# Case study: a helical minibinder for DNA polymerase III subunit chi

The target is DNA polymerase III subunit chi from Parachlamydia; the sequence shown may be one domain of it.

Target sequence: MQEKNSPSIHFLPAKNVREKLTSICETVRQHFAKQKRILIAAPNEEAARYLNALLWKQPEESFLPHIWSESQTEECVAITFSKNNVNQAAVLLNLCPSVHSEWDSFEQIYDLFDETDPEKQKASESRHVYYTEKGCQIHFEPPIHLEVNDR

Starting binder, 90 residues: QRELFERVKFAYRLLARLARRYGPELEEDFEELLRRYQELERAYEAVERSGGEDEEARREFRRRLREFRRAFYELAEVVMELQERRSRRR

Here is the predicted structure of the unmutated complex.
Amino acid sequence: MQEKNSPSIHFLPAKNVREKLTSICETVRQHFAKQKRILIAAPNEEAARYLNALLWKQPEESFLPHIWSESQTEECVAITFSKNNVNQAAVLLNLCPSVHSEWDSFEQIYDLFDETDPEKQKASESRHVYYTEKGCQIHFEPPIHLEVNDR
Amino acid sequence: QRELFERVKFAYRLLARLARRYGPELEEDFEELLRRYQELERAYEAVERSGGEDEEARREFRRRLREFRRAFYELAEVVMELQERRSRRR
Repeated sequence: MQEKNSPSIHFLPAKNVREKLTSICETVRQHFAKQKRILIAAPNEEAARYLNALLWKQPEESFLPHIWSESQTEECVAITFSKNNVNQAAVLLNLCPSVHSEWDSFEQIYDLFDETDPEKQKASESRHVYYTEKGCQIHFEPPIHLEVNDR
Repeated sequence: QRELFERVKFAYRLLARLARRYGPELEEDFEELLRRYQELERAYEAVERSGGEDEEARREFRRRLREFRRAFYELAEVVMELQERRSRRR
């Protein structure tokens, strides 16, 4: 049976604001390091602006190339608050409270299991239920600690 | 070293494209960034020539990296301000 082209769903940990931002920034950095295009779907313009500024500085000294764009771009890392896949990415980082309208066009979706606020946690549970009912392969990612060269 | 400088190159190219889009408002900040990028590139080449064994070359590279980072963040702030103004227009 041909696999339906359902994306794999990866829930990132976000028990507090610091962990949430670490999960976002490190996920984006890792995809850039592999030159895998990633689309960051922001819920609104204010969130897009915040993320754009954040990624210029985090992870520290990453110099992470990215663009906030509401029109088509060739950049590996793109932030948009539109519903368009502006950089033709196969990977979505969804920061919206609801499932992306084109969710099933991606190969991988990173989502946040956002526990920073009760309403955000409810939204995360709703998205989890939605993906479960669609039969998606779902993974919960372990916490990401900032790299400490202890080895 | 190599990975870090490759990230610097990608970041510089992005800001160069954005600076061209916003033109004269960014000219001075971009010229400063270009100067720091060229200095950093030469410092990187010195590290490469020694295979990373020349401590003075590595120190110079880190010094130039700090200078580039400062110019980079200053230009990025102006770009973000200009992007905000354009998004408020239709």

Structures and outcomes alike are computed: a model predicted each interface and judged the change in binding from it, and nothing was measured.

## Step 1: L65H

This mutation replaced L65, on the binder's third helix, with histidine. Predicted affinity was lower, so the starting design remained the best design so far. The model had no dependable placement for either version, so contacts cannot explain the result. One plausible reason is that histidine is more polar than leucine and less suited to a greasy surface.

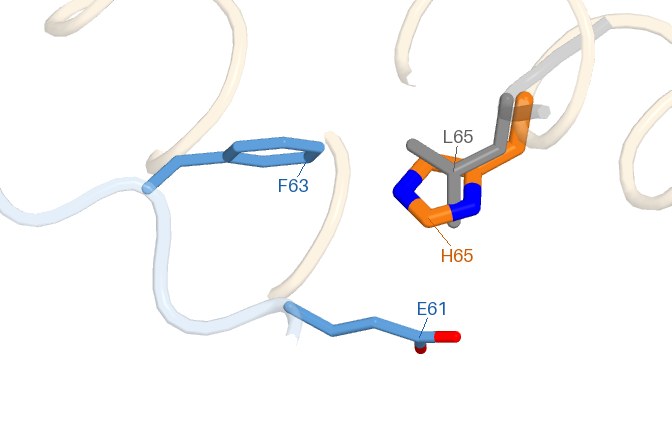
L65H, with the old side chain in gray, the new one in orange and target residues E61 and F63 in blue. Each close-up shows one of several predicted models, with close polar atoms joined by dashes; some don't hold up in repeat predictions, and the text doesn't count them.

## Step 2: L18F

On the first helix, L18 became phenylalanine. Predicted affinity was about the same, and the starting design was kept. Again neither version had a trustworthy placement, so no contact can be credited or blamed. The swap exchanges one hydrophobic side chain for another, which may be why so little changed.

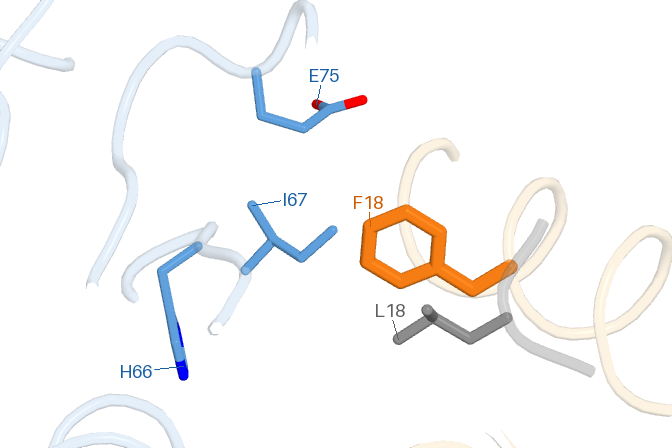
L18F, shown with target residues H66, I67 and E75.

## Step 3: F10V and L14R

Two first-helix mutations were made together: F10 to valine and L14 to arginine. The pair lowered predicted affinity, and the starting design stayed in place. Without a reliable placement before or after, the loss cannot be divided between them. The pair removed an aromatic ring and put a positive charge where a hydrophobic side chain had been; either could have hurt.

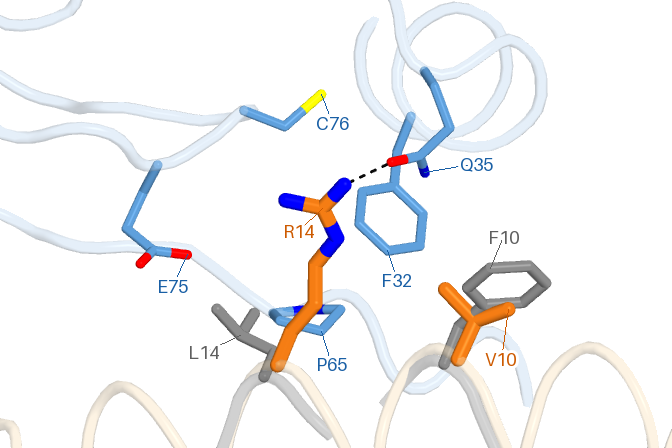
F10V and L14R, the old binder laid onto the new pose, with target residues F32, Q35, P65, E75 and C76.

## Step 4: L4M

L4, near the start of the first helix, was changed to methionine. The prediction hardly moved, and the starting design was carried forward. The model still offered no dependable contacts to compare. Leucine and methionine are both hydrophobic and similar in size, which fits a neutral result.

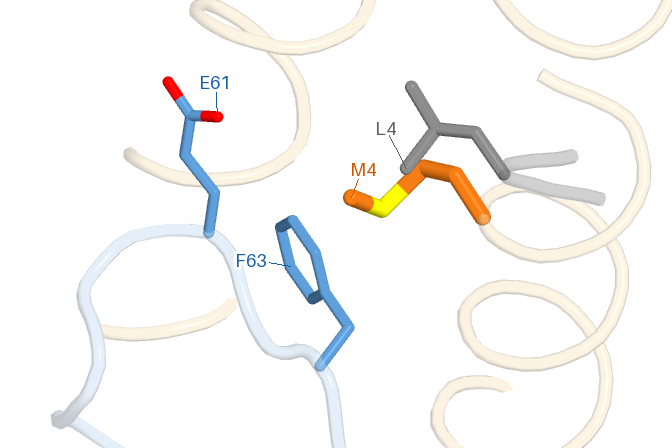
L4M, shown with target residues E61 and F63.

## Step 5: R7G

Here R7, on the first helix, became glycine. The model predicted weaker binding, so the starting design was retained. No contact could be assigned with confidence in either version. Glycine removes the whole charged side chain and tends to loosen a helix, so the loss may come from the binder itself as much as from the interface.

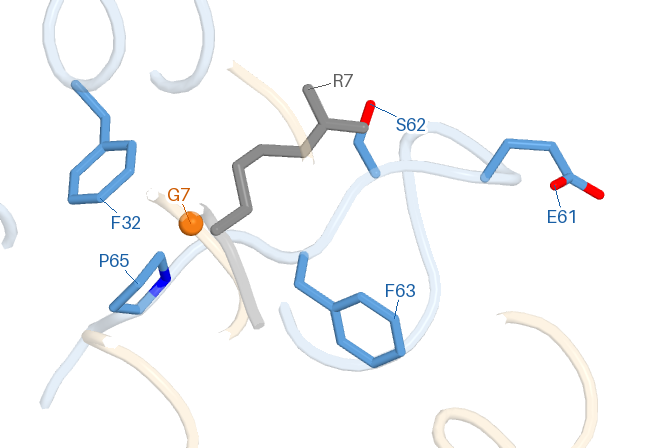
R7G, shown with target residues F32, E61, S62, F63 and P65.

## Step 6: A11K and M80T

This step joined A11K on the first helix with M80T on the third. Predicted affinity fell, and the starting design was kept. With no settled placement, the two effects cannot be separated. Lysine is long and charged where alanine is small, while threonine is shorter and more polar than methionine; either change might disturb a hydrophobic contact.

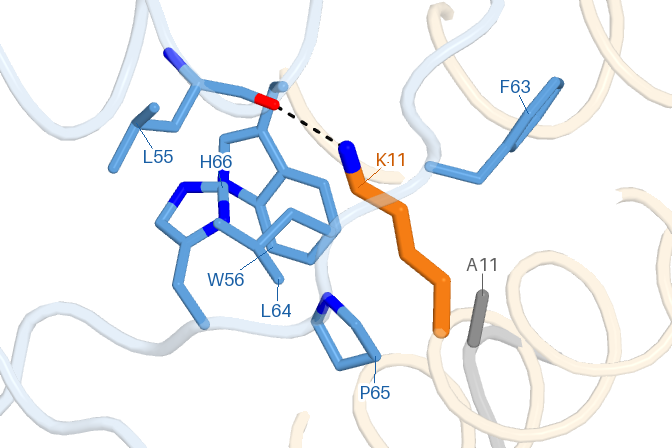
A11K, shown with target residues L55, W56, F63, L64, P65 and H66.

## Step 7: F68V

F68, on the third helix, was replaced by valine. This too was predicted to bind less well, leaving the starting design as the best so far. Contacts remained unresolved on both sides of the comparison. Valine is smaller and has no aromatic ring, so a loss of hydrophobic surface is a reasonable guess.

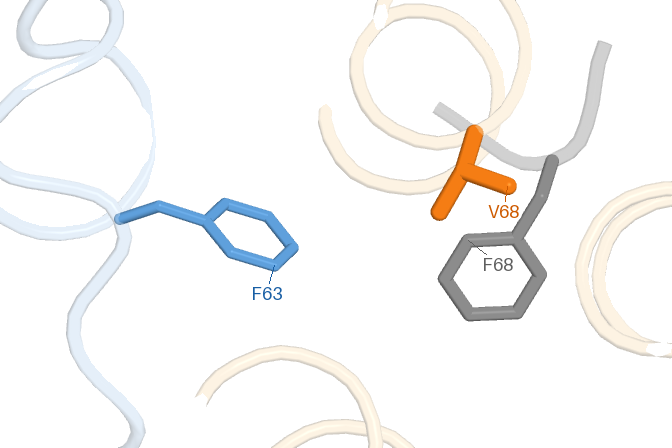
F68V, shown with target residue F63.

## Step 8: Q1L and F72Y

Two mutations came together: Q1L in the loop at the start of the chain, and F72Y on the third helix. Predicted affinity was higher, and this double mutant became the best design so far. The model now gave a usable placement, with binder Y72 against target W56 and F63, while L1 had no lasting contact with the target. Tyrosine keeps an aromatic ring for those two aromatic neighbors, but the mutations were not tested apart, so neither can claim the gain.

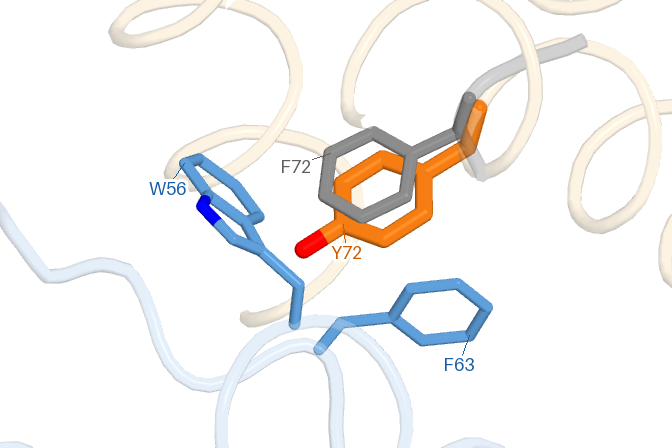
F72Y, shown with target residues W56 and F63.

## Step 9: F68M

Position 68 was revisited, this time with methionine. Predicted affinity was much lower, so the step 8 design was kept. In that design, binder F68 rested against target F63; with M68 the model lost its dependable placement altogether. Methionine is hydrophobic but not aromatic, which suggests that the ring matters beside F63.

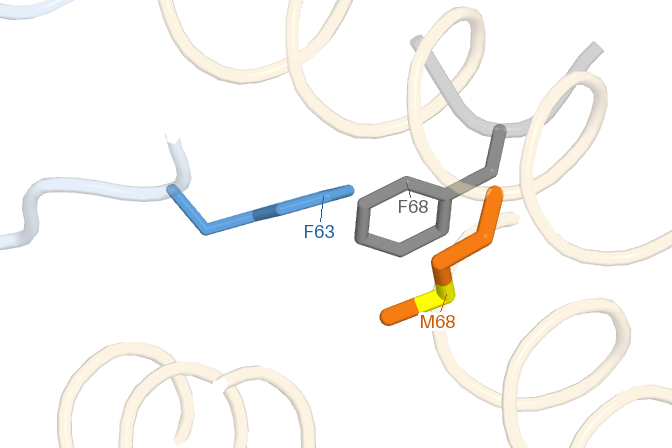
F68M, shown with target residue F63.

## Step 10: R69Y

R69, next along the third helix, became tyrosine. The model predicted lower affinity, and the step 8 design again carried forward. Binder R69 had formed salt bridges with target E60 and E61 and lain against E61 and F63. With Y69 no reliable contacts remained. Tyrosine can meet an aromatic residue but has no positive charge to offer the acids, a likely cost.

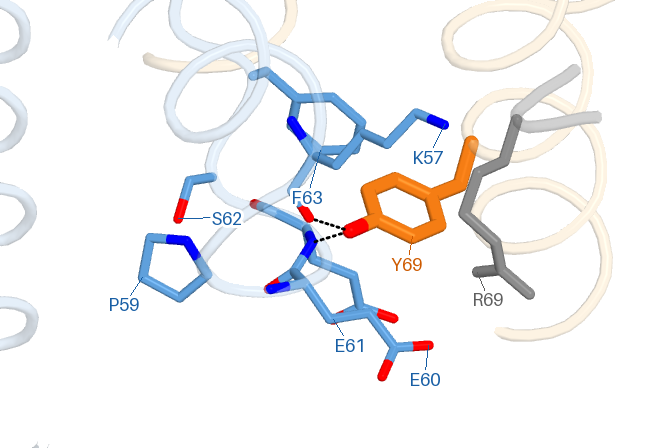
R69Y, shown with target residues K57, P59, E60, E61, S62 and F63.

## Step 11: M80D

M80, toward the end of the third helix, was changed to aspartate. Predicted affinity was far higher, and M80D joined Q1L and F72Y in the best design so far. Binder M80 had touched target A53 and W56; D80 instead hydrogen-bonded to N52 and W56 while still lying against W56. Those polar partners probably favor the acid. Elsewhere, binder R7 lost a hydrogen bond to the backbone of target S62 but was no longer crowded by the like charge of target R29, and binder R69 no longer lay against E61.

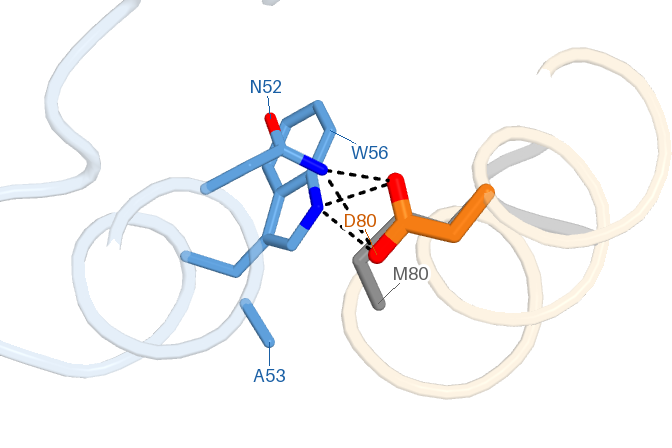
M80D, shown with target residues N52, A53 and W56.

## Step 12: Y73V

Y73, on the third helix, became valine. Predicted affinity dropped, and the step 11 design was retained. Both side chains lay against target K57, but valine is smaller and may cover it less well. Other contacts shifted too: binder L14 left target W56 and R69 lost its salt bridge with E61, while E3 gained one with R29. R7 regained its bond to the S62 backbone, but also its closeness to R29.

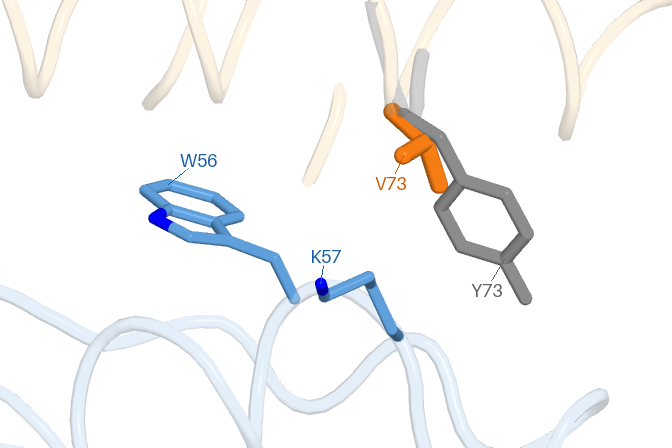
Y73V, shown with target residues W56 and K57.

## Step 13: Q83R

Near the end of the third helix, Q83 was replaced by arginine. The predicted loss of affinity was large, and the step 11 design stayed. Binder Q83 had hydrogen-bonded to the backbone of target W68 and lain against that residue; R83 made only loose contact with N52, I67 and W68. The longer, charged side chain appears to fit this spot poorly. Binder L14 also lost its contact with target E75, although R7 gained a bond to the S62 backbone.

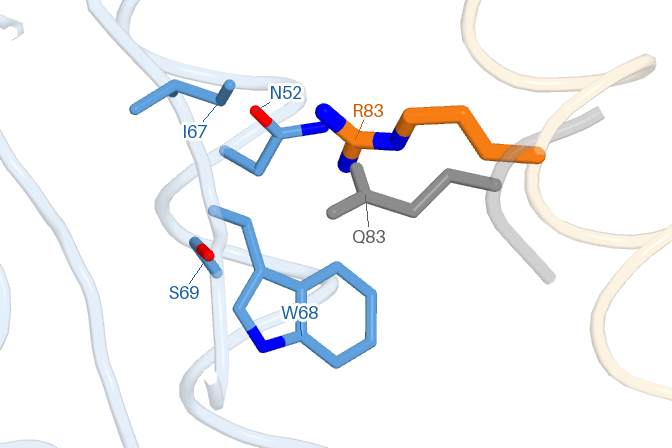
Q83R in the step 11 design, shown with target residues N52, I67, W68 and S69.

## Step 14: F10S

F10, on the first helix, became serine. Predicted affinity was higher, making this the new best design so far. Both F10 and S10 touched target F32, so the contacts do not explain the gain. Serine is small and polar, and this position may simply not reward a large hydrophobic side chain.

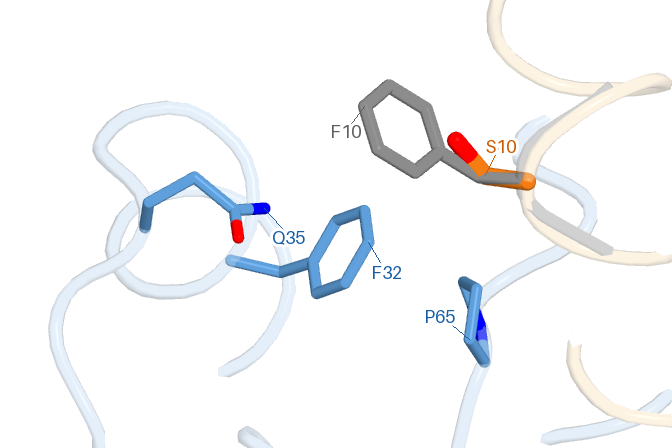
F10S, shown with target residues F32, Q35 and P65.

## Step 15: R69N

Position 69 was tested again, now with asparagine. Predicted affinity was much lower, and the step 14 design was kept. Binder R69 had paired with target E61 and lain against F63; N69 kept only the second contact. Asparagine carries no charge, so losing the salt bridge is the likeliest cause. A new hydrogen bond from binder Q83 to target N52 did not make up for it.

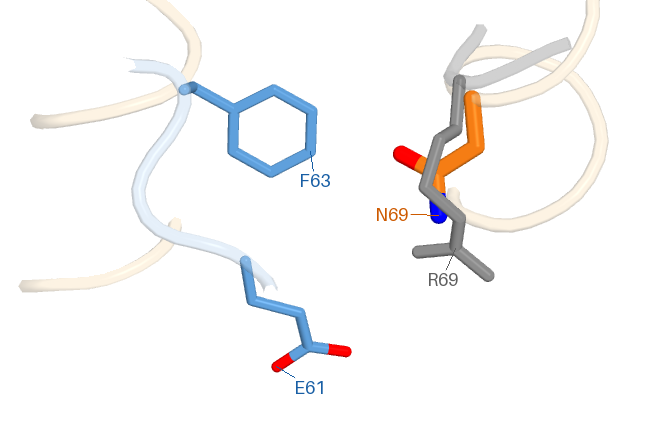
R69N, shown with target residues E61 and F63.

## Step 16: Q83R

The arginine mutation at Q83 was repeated, now in the design carrying F10S. Once more the model predicted much weaker binding, and the step 14 design remained. This time R83 kept the hydrogen bond to the backbone of target W68 but lost the packing against it, and binder L14 again lost E75. The hydrogen bond alone does not seem to be enough; the uncharged, shorter glutamine fits better in both backgrounds.

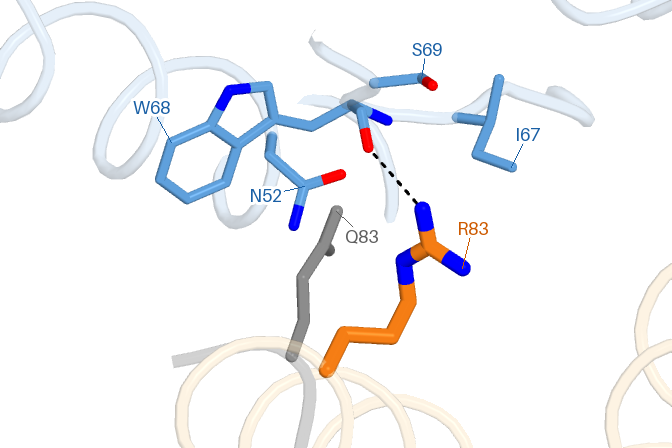
Q83R in the step 14 design, shown with target residues N52, I67, W68 and S69.

## Step 17: S10L and L14V

Two first-helix mutations were combined: S10L and L14V. Predicted affinity was far lower, and the step 14 design was kept. L10 still met target F32 and added Q35, but V14 gave up W56, H66 and E75, keeping P65 and gaining F32. Valine's shorter reach may explain that. Binder L4 also lost F63, and R7 lost its bond to the E61 backbone, though A11 and L15 gained P65. The separate shares are unknown.

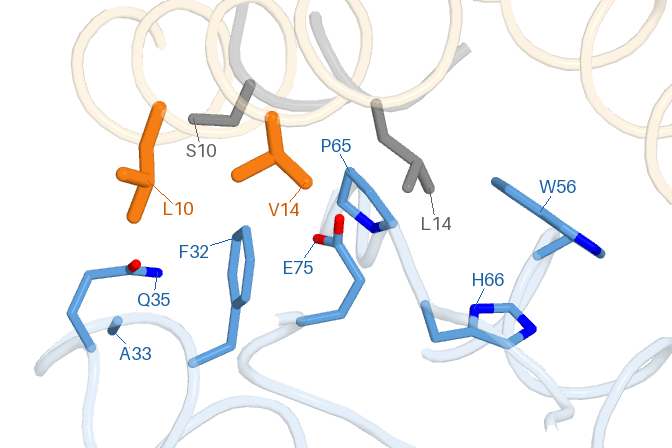
S10L and L14V, shown with target residues F32, A33, Q35, W56, P65, H66 and E75.

## Step 18: A11S

A11, on the first helix, was changed to serine. Predicted affinity was lower, so the step 14 design was retained. Both residues touched target F63, and binder R7 even gained a bond to the S62 backbone, so the contacts do not account for the loss. Serine's added polarity beside an aromatic ring is one possible reason.

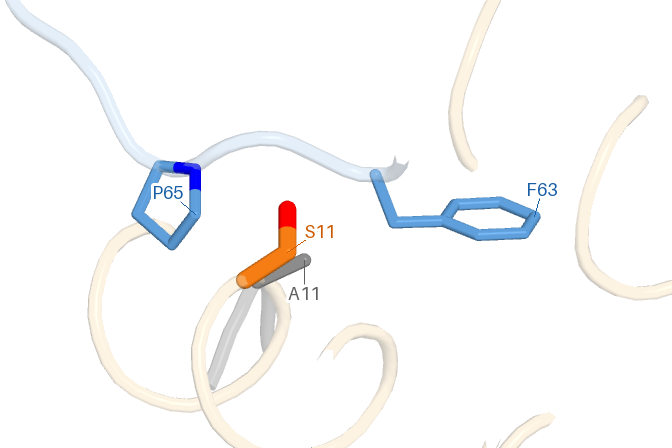
A11S, shown with target residues F63 and P65.

## The best design overall

The best design overall came from step 14. It carries Q1L, F10S, F72Y and M80D, and its predicted affinity is far higher than the starting design's.

Final binder: LRELFERVKSAYRLLARLARRYGPELEEDFEELLRRYQELERAYEAVERSGGEDEEARREFRRRLREFRRAYYELAEVVDELQERRSRRR

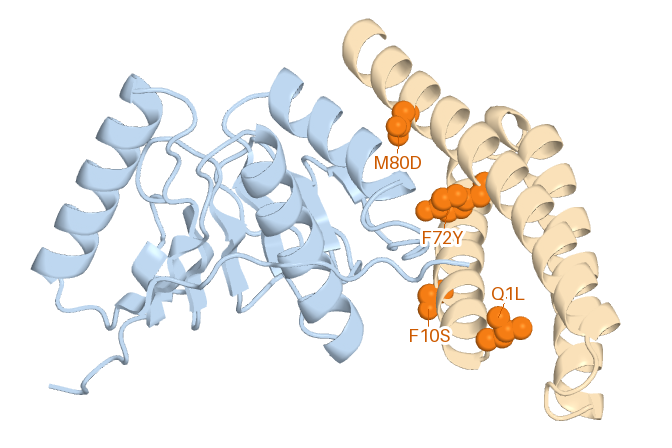
The whole final complex, with the target in pale blue, the binder in pale orange and the side chains that differ from the start as orange spheres.

## What this target wants from a binder

The predictions favor two helices, the first and third, laid over a greasy patch centered on target F63 and W56. Binder position 68 needs an aromatic ring: valine and methionine both lost. Tyrosine at 72 suits the same patch, though it arrived with Q1L. Leucine is favored at 65 over histidine, and at 14, where arginine and valine failed only in company with other mutations. Position 11 favors small, nonpolar alanine over serine.

Around that patch, charge and polarity matter. Position 69 calls for arginine, facing target E61; neither tyrosine nor asparagine replaced it. Aspartate at 80 suits N52 and W56, and glutamine at 83 suits W68, where arginine lost twice. Tyrosine at 73 is favored over valine beside K57. Serine at 10 beat phenylalanine, for reasons the contacts leave open.

Avoid trimming the aromatic residues of the third helix, removing the positive charge at 69 or adding one at 83. Positions 4 and 18 tolerated a hydrophobic swap, but only before the model had a dependable placement, so that lesson is weaker.